# Reading a Tryptophan and a Patch of Positive Charge: One Minibinder, Change by Change

The most distinctive residue at this site is a tryptophan. It is large, flat and aromatic, and it sits on a loop of the target, where several residues of a small helical binder gather around it. The target is an HNH endonuclease signature motif containing protein from Pseudonocardiaceae; the HNH motif is best known from enzymes that cut DNA.

Target sequence: MSQKTARALVYSRSAGVCERCGHQHATEWHHRKNRSQGGKWTAANGLHVCSQCHRWITEHPAKAATRGYVVRSWQSPLEVPVRLAWHGYVILDDIGGMTPALIDLGGAA

Starting binder, a 72-residue minibinder: QSPEEIEWVAKAHKRALKEAGVDVKPYSDKFFLLAAQVFLEIVKERKKKDPDADPPSPLEVLAAAKEAAKKQ

Predicted complex (target, then binder):
Amino acid sequence: MSQKTARALVYSRSAGVCERCGHQHATEWHHRKNRSQGGKWTAANGLHVCSQCHRWITEHPAKAATRGYVVRSWQSPLEVPVRLAWHGYVILDDIGGMTPALIDLGGAA
Amino acid sequence: QSPEEIEWVAKAHKRALKEAGVDVKPYSDKFFLLAAQVFLEIVKERKKKDPDADPPSPLEVLAAAKEAAKKQ
């Protein structure tokens, strides 16, 4: 998947609203799994966020990982739930979609 | 809270309700602007208690906005 295609899917998914806070203009792409750890330009690996939330993710990696904003090197963005401001915890796909995550079924994630 | 931010939140909330299967036709565009303000107030109040607080759900915001509309 190209960078252009991934950005188009994620920016359409967010509708320009920060996917963490839900009320600031989204201005920055965030790789959930960073590129040095094998992260790709894919819709499931991308978040569209405001600068304040992107800084928060960088400054609080453990809290960000708990919410799925950070994906570890051994994990897949397709499998790790992420908390979107307006959708709760979801599994992201690579076509700009989302599905409610099973994390609410009482299991540890 | 810019007027653009309020419009963005209102559109996002309406979209989220539609995706959750809620019929949005009973609610005017003016109502969704009120709901966006209610959303932002709840976020502000939650952050006073916990700066890392998560935002309210679309159904929570809908219920609070309905209550707020009765008081206007």

Every structure and every binding effect described here is computed, not measured.

That tryptophan is W86 of the target. In the starting model, the binder's V9, A12, H13 and A16 (helix 1), F39 (helix 2) and P58 (helix 3) all pack against it. Nearby, the target's H23 meets the binder's E5, V9, F39 and L40. A third region is positively charged: the target's K63, R67 and R83 face two acids on a binder loop, D52 and D54.

Each step below makes one change to the best design so far, called the baseline. If a change is predicted to bind better, it becomes part of the baseline; otherwise it is dropped.

## 1. P56E

P56 sits in the binder loop between helices 2 and 3. Where does the P56E variant stand relative to the baseline in binding the target?

Prediction: behind the baseline, by a large margin. The baseline stays as it is.

P56 makes only faint contact with the target's A85, and with E56 the model no longer settles on a trustworthy arrangement of the two proteins. So slight a contact cannot account for so large a drop. One possible reason is that proline is unusually rigid, and the loop may depend on that stiffness.

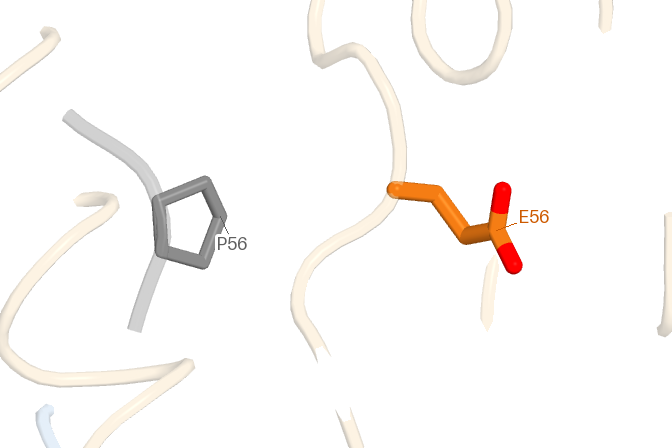
P56E, with the old side chain in gray and the new one in orange, laid onto the earlier design's pose; target residues would be blue, but none is close enough to be drawn. Throughout, dashed lines are the polar contacts of just the one model drawn; the text follows the consensus of the predictions, so the two can differ.

## 2. D52E

D52 lies on the same loop, near the target's W56 and K63. Suppose someone swapped in D52E, keeping the negative charge but lengthening the side chain. Would that be an upgrade for binding?

Prediction: no, a downgrade, and a plain one. D52 stays.

In the baseline, D52 hydrogen-bonds to W56, packs against it, and forms a salt bridge with K63. E52 keeps the salt bridge but loses both contacts with W56. Elsewhere, the binder's E5 loses its hydrogen bond to H23. The likely reason is size: the charge is still right, but the longer acid seems to fit less well beside W56.

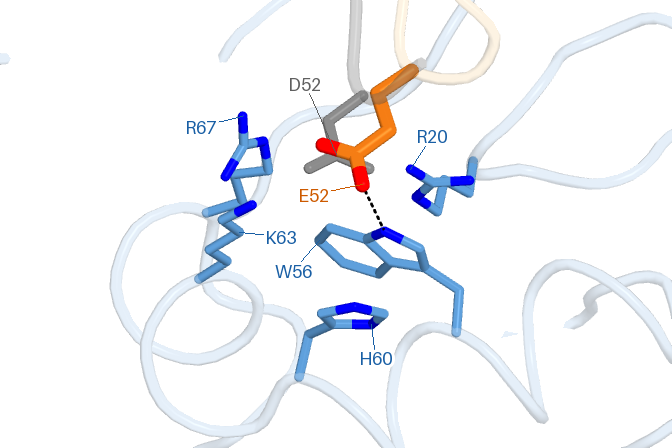
D52E, shown with target residues R20, W56, H60, K63 and R67.

## 3. D54I

D54 is the loop's other acid, facing two target arginines. Would the binder bind better or worse after D54I, which puts a greasy side chain there?

Prediction: worse, by a clear but not extreme amount. The baseline keeps D54.

D54 forms salt bridges with the target's R67 and R83 and also packs on R83. I54 still packs on R83, but both salt bridges are gone. The inference is simple: isoleucine has no charge to offer two positively charged partners.

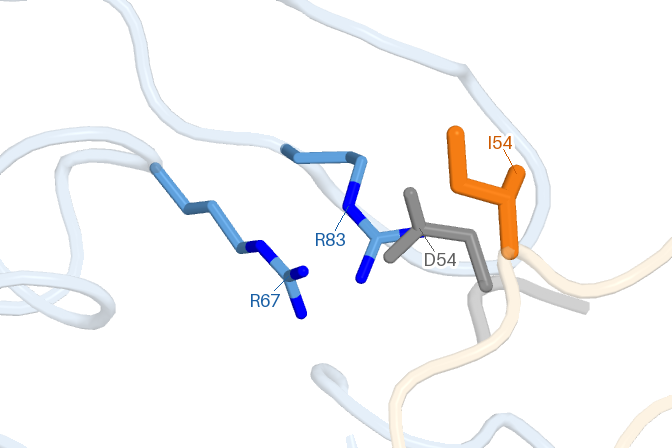
D54I, shown with target residues R67 and R83.

## 4. K47E

K47 is on helix 2, at the fringe of the interface. Is binding to the target preserved in the K47E variant, where a positive side chain becomes a negative one?

Prediction: no, it's strongly reduced. K47 stays.

Before the change, K47 only grazes the target's H23. Afterwards there is no reliable pose from which to read contacts. Reversing a charge is a drastic edit, but one glancing contact does not explain a loss this large, and the cause remains open.

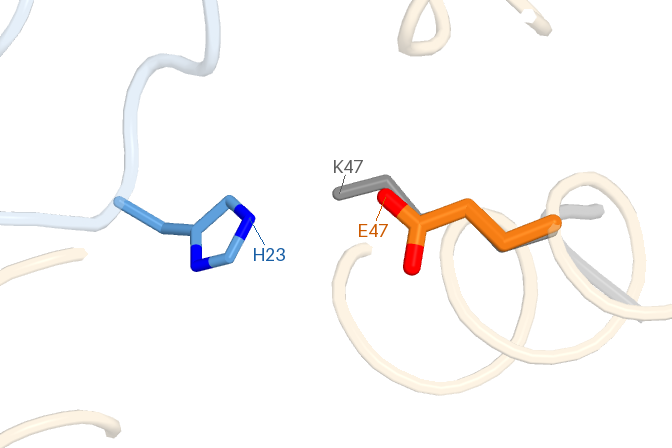
K47E, shown with target residue H23.

## 5. F39G

F39 sits on helix 2 and reaches G22, H23 and W86 of the target. What is the expected affinity change for the F39G variant, which removes the whole side chain?

Prediction: a large decrease. The baseline keeps F39.

The phenylalanine packs against all three of those target residues. With G39, the modelled complex loses its dependable pose. Glycine has no side chain to fill the space, so the probable reason is the loss of a bulky aromatic group that touched both H23 and W86.

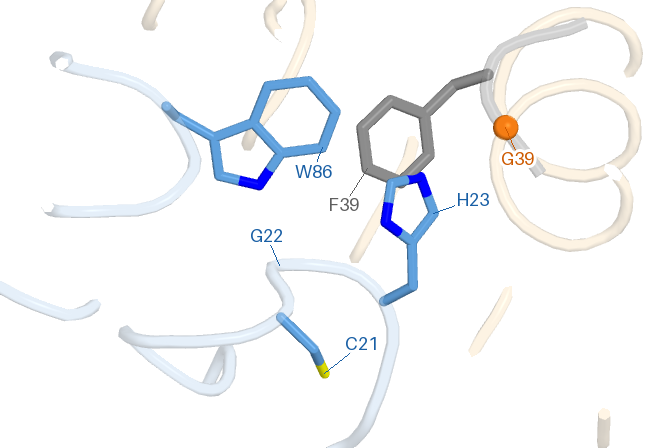
F39G, shown with target residues C21, G22, H23 and W86.

## 6. D52T

Back to the loop acid beside W56 and K63. Following D52T, which swaps the charge for a small polar group, how does the binder compare with the baseline?

Prediction: it binds much worse than the baseline. D52 stays again.

D52 brings a hydrogen bond to W56, packing against it, and a salt bridge with K63. T52 leaves the model without a pose it can stand behind. Threonine is polar but uncharged, so it cannot pair with K63's positive charge, which may be why it is predicted to fare worse than glutamate did here.

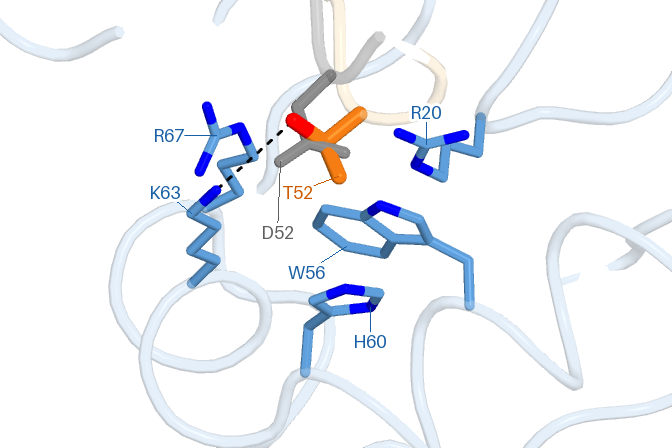
D52T, shown with target residues R20, W56, H60, K63 and R67.

## 7. D52H

Now the same position receives a ring. Where does the D52H variant stand relative to the baseline in binding the target?

Prediction: well behind. The change is dropped.

The contacts at stake are the same: W56 through a hydrogen bond and packing, K63 through a salt bridge. With H52, no convincing arrangement of the complex emerges. Histidine lacks aspartate's negative charge, and that is the likeliest problem beside a lysine.

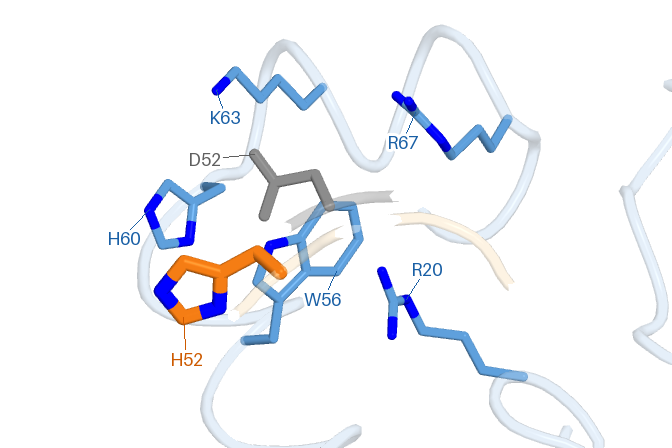
D52H, shown with target residues R20, W56, H60, K63 and R67.

## 8. L40D

L40 follows F39 on helix 2 and rests against the target's H23. Suppose someone swapped in L40D, trading a greasy side chain for an acid. Would that be an upgrade for binding?

Prediction: no, a severe downgrade. L40 remains.

L40's one steady target contact is its packing on H23. With D40, the predicted complex becomes too uncertain to interpret. An inference from polarity fits: a charged group is a poor replacement for a greasy one in a packed spot.

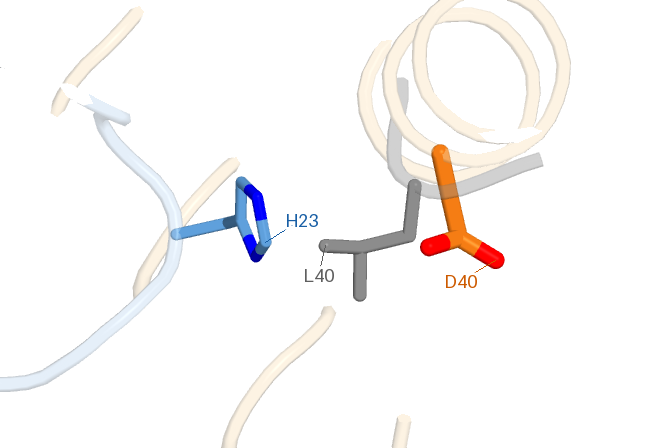
L40D, shown with target residue H23.

## 9. E5I

E5 is near the start of helix 1 and also meets H23. Would the binder bind better or worse after E5I, which replaces an acid with a greasy side chain?

Prediction: neither; it should be similar. With no gain, the baseline is unchanged.

E5 both hydrogen-bonds to H23 and packs on it. I5 gives up the hydrogen bond but packs on H23, Q24 and H25, while the binder's W8 picks up contacts with G16 and V17. The wider greasy packing may roughly repay the lost polar contact.

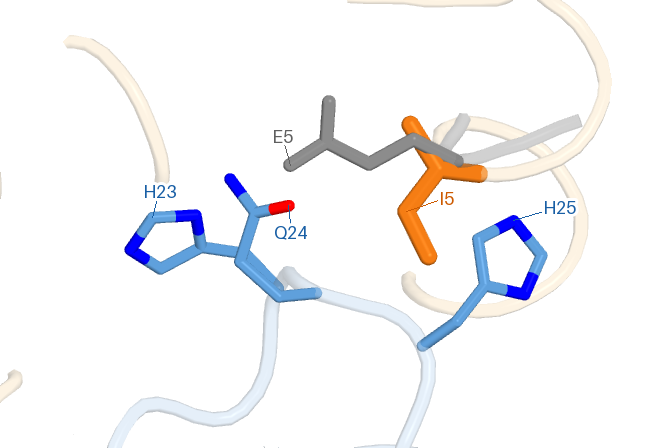
E5I, shown with target residues H23, Q24 and H25.

## 10. L59M

L59 is on helix 3 and has no steady contact with the target. Is binding to the target preserved in the L59M variant, a swap between two greasy side chains?

Prediction: preserved and improved, by a plain margin. M59 joins the baseline.

M59 doesn't touch the target steadily either, so any effect must be indirect. Elsewhere the picture is mixed. W8 now packs on V17 and H23, and D52 packs on K63, but R15 loses its hydrogen bonds to the backbone of S12 and R13, and F39 loses G22. These shifts do not clearly explain the gain.

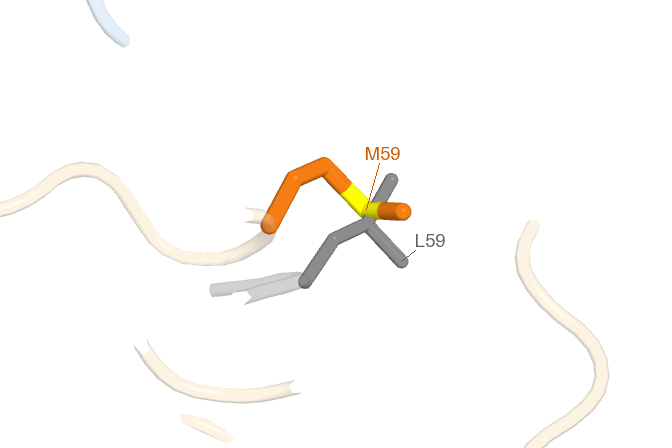
L59M, with no target residue close enough to be drawn.

## 11. D54P

With M59 in place, D54 still faces R67 and R83. What is the expected affinity change for the D54P variant?

Prediction: a decrease, again plain rather than drastic. D54 stays.

D54 packs on both arginines and forms salt bridges with both. P54 is left with only marginal contact to either. Elsewhere, W8 loses its packing on H23 and D52 its hydrogen bond to W56. As with isoleucine, the probable reason is missing negative charge opposite two positive residues.

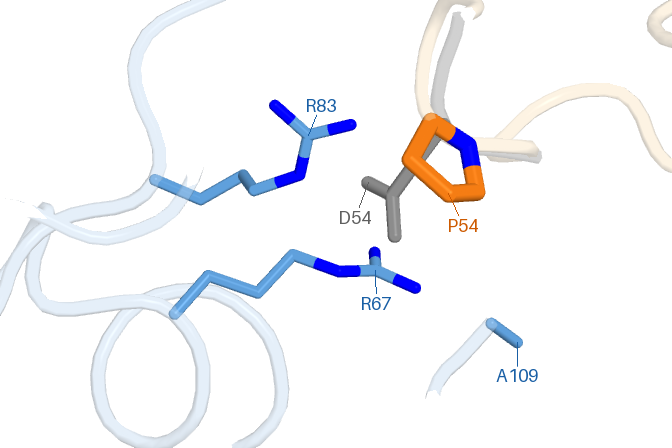
D54P, shown with target residues R67, R83 and A109.

## 12. D52H

This change has appeared before, but now it is made on the baseline that carries M59. Following D52H, how does the binder compare?

Prediction: it binds far worse than the baseline. D52 is kept.

D52 now packs on K63 as well as W56, alongside its salt bridge to K63 and hydrogen bond to W56. With H52, the model again fails to commit to a pose. The earlier inference holds on the new background: without aspartate's negative charge, the match to K63 is lost.

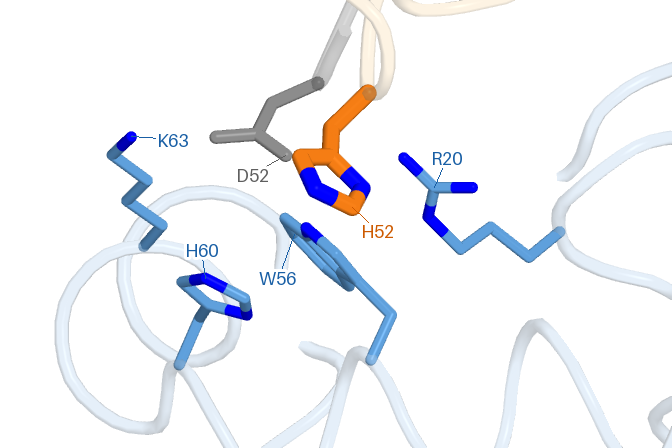
D52H on the newer baseline, shown with target residues R20, W56, H60 and K63.

## 13. W8R

W8 is on helix 1, against a stretch of target loop. Where does the W8R variant, a large aromatic exchanged for a long, positively charged side chain, stand relative to the baseline?

Prediction: ahead of the baseline, by a large margin. R8 joins M59 in the new baseline.

W8 packs on G16, V17, H23, Q24 and H25. R8 keeps packing on V17, Q24 and H25, and its side chain adds a hydrogen bond to the backbone of H23. E5 also packs on H23 now, and F39 on G22. A likely reason is that arginine is long enough to keep much of the packing and polar enough to add a hydrogen bond.

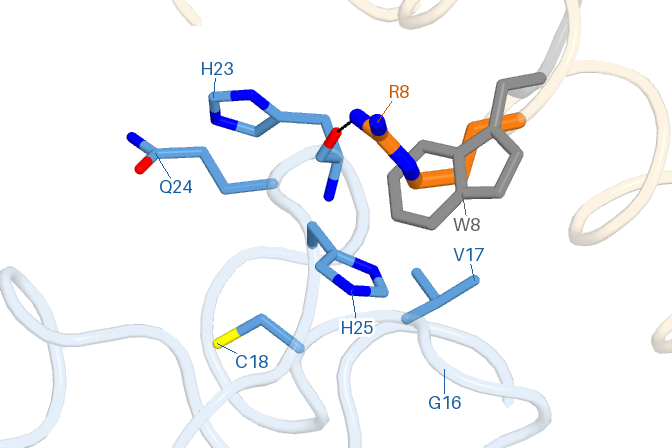
W8R, shown with target residues G16, V17, C18, H23, Q24 and H25.

## 14. V9N

V9, right beside R8 on helix 1, touches both H23 and W86. Suppose someone swapped in V9N, making this greasy position polar. Would that be an upgrade for binding?

Prediction: no, a large downgrade. V9 stays.

N9 still packs on H23, and its side chain hydrogen-bonds to the H23 backbone, but contact with W86 disappears. R8 loses its own hydrogen bond to that backbone and its packing on Q24, while P55 gains packing on C21. The inference is that a polar side chain suits W86's greasy surface less well than valine does.

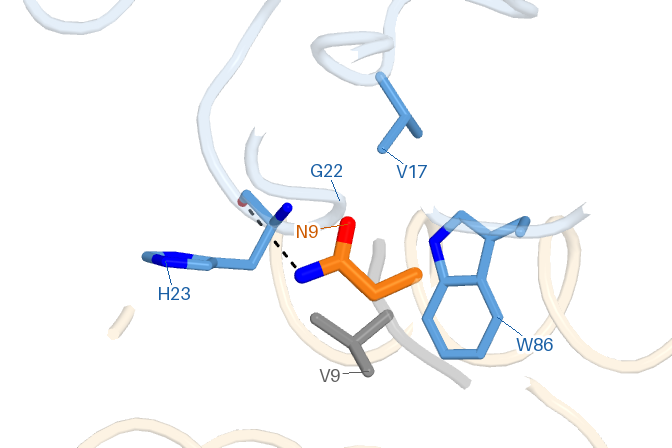
V9N, shown with target residues V17, G22, H23 and W86.

## 15. L40F

L40 comes up again, this time with a larger, aromatic but still greasy replacement. Would the binder bind better or worse after L40F?

Prediction: neither; the two should be about equal. L40 is retained.

F40 packs on H23 just as L40 does. Away from the change, A12 loses its packing on V17 and F39 loses G22. Greasy character is conserved here, which may be why this swap is tolerated when aspartate was not.

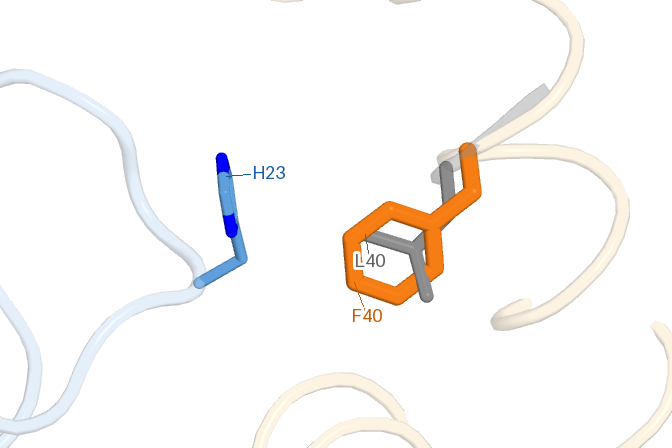
L40F, shown with target residue H23.

## 16. P56T

P56, in the loop, is tested with a small polar side chain. Is binding to the target preserved in the P56T variant?

Prediction: no, it's greatly reduced. P56 stays, and the baseline does not move.

P56 brushes A85; T56 brushes W86 instead. Other residues even gain contacts: D54 a salt bridge with R20, P55 packing on C21, and V61 packing on W86. The contacts therefore do not explain the drop. Lost proline stiffness would fit both this result and the glutamate one, but that is only a guess.

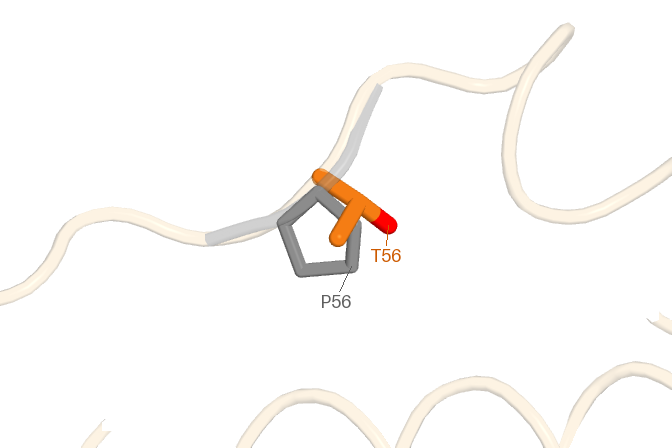
P56T, with no target residue close enough to be drawn.

## The design that remains

The best design carries two changes from the start, L59M and W8R, and is predicted to bind far better than the starting binder.

Best design: QSPEEIERVAKAHKRALKEAGVDVKPYSDKFFLLAAQVFLEIVKERKKKDPDADPPSPMEVLAAAKEAAKKQ

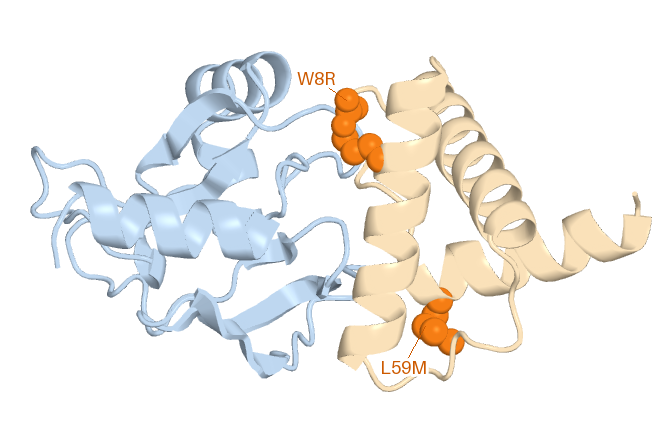
The whole complex, with the target in pale blue, the binder in pale orange, and the side chains that differ from the start as orange spheres.

## What this target wants from a binder

The predictions favor a greasy face toward W86 and H23. On helix 1, V9 should stay greasy; A12, H13 and A16 also pack on W86 but were never varied. On helix 2, F39 should keep its bulk, since glycine is predicted to fail there. Position 40 accepts leucine or phenylalanine, but not aspartate.

The loop facing K63, R67 and R83 calls for negative charge. Position 52 is the stricter: aspartate is favored, glutamate is weaker, and threonine and histidine are much worse. At position 54, losing the acid to isoleucine or proline costs binding in the model, though less severely.

Along the H23 stretch, arginine at position 8 is strongly favored over tryptophan, combining packing with a hydrogen bond to the target backbone. Position 5 is more forgiving, with glutamate and isoleucine predicted to be about equal.

Some lessons come without a clear mechanism. Keep P56, avoid glutamate at position 47, and prefer methionine to leucine at position 59, even though none of these residues has more than a faint contact with the target. Positions at the edge of an interface, or outside it, can still matter to the prediction.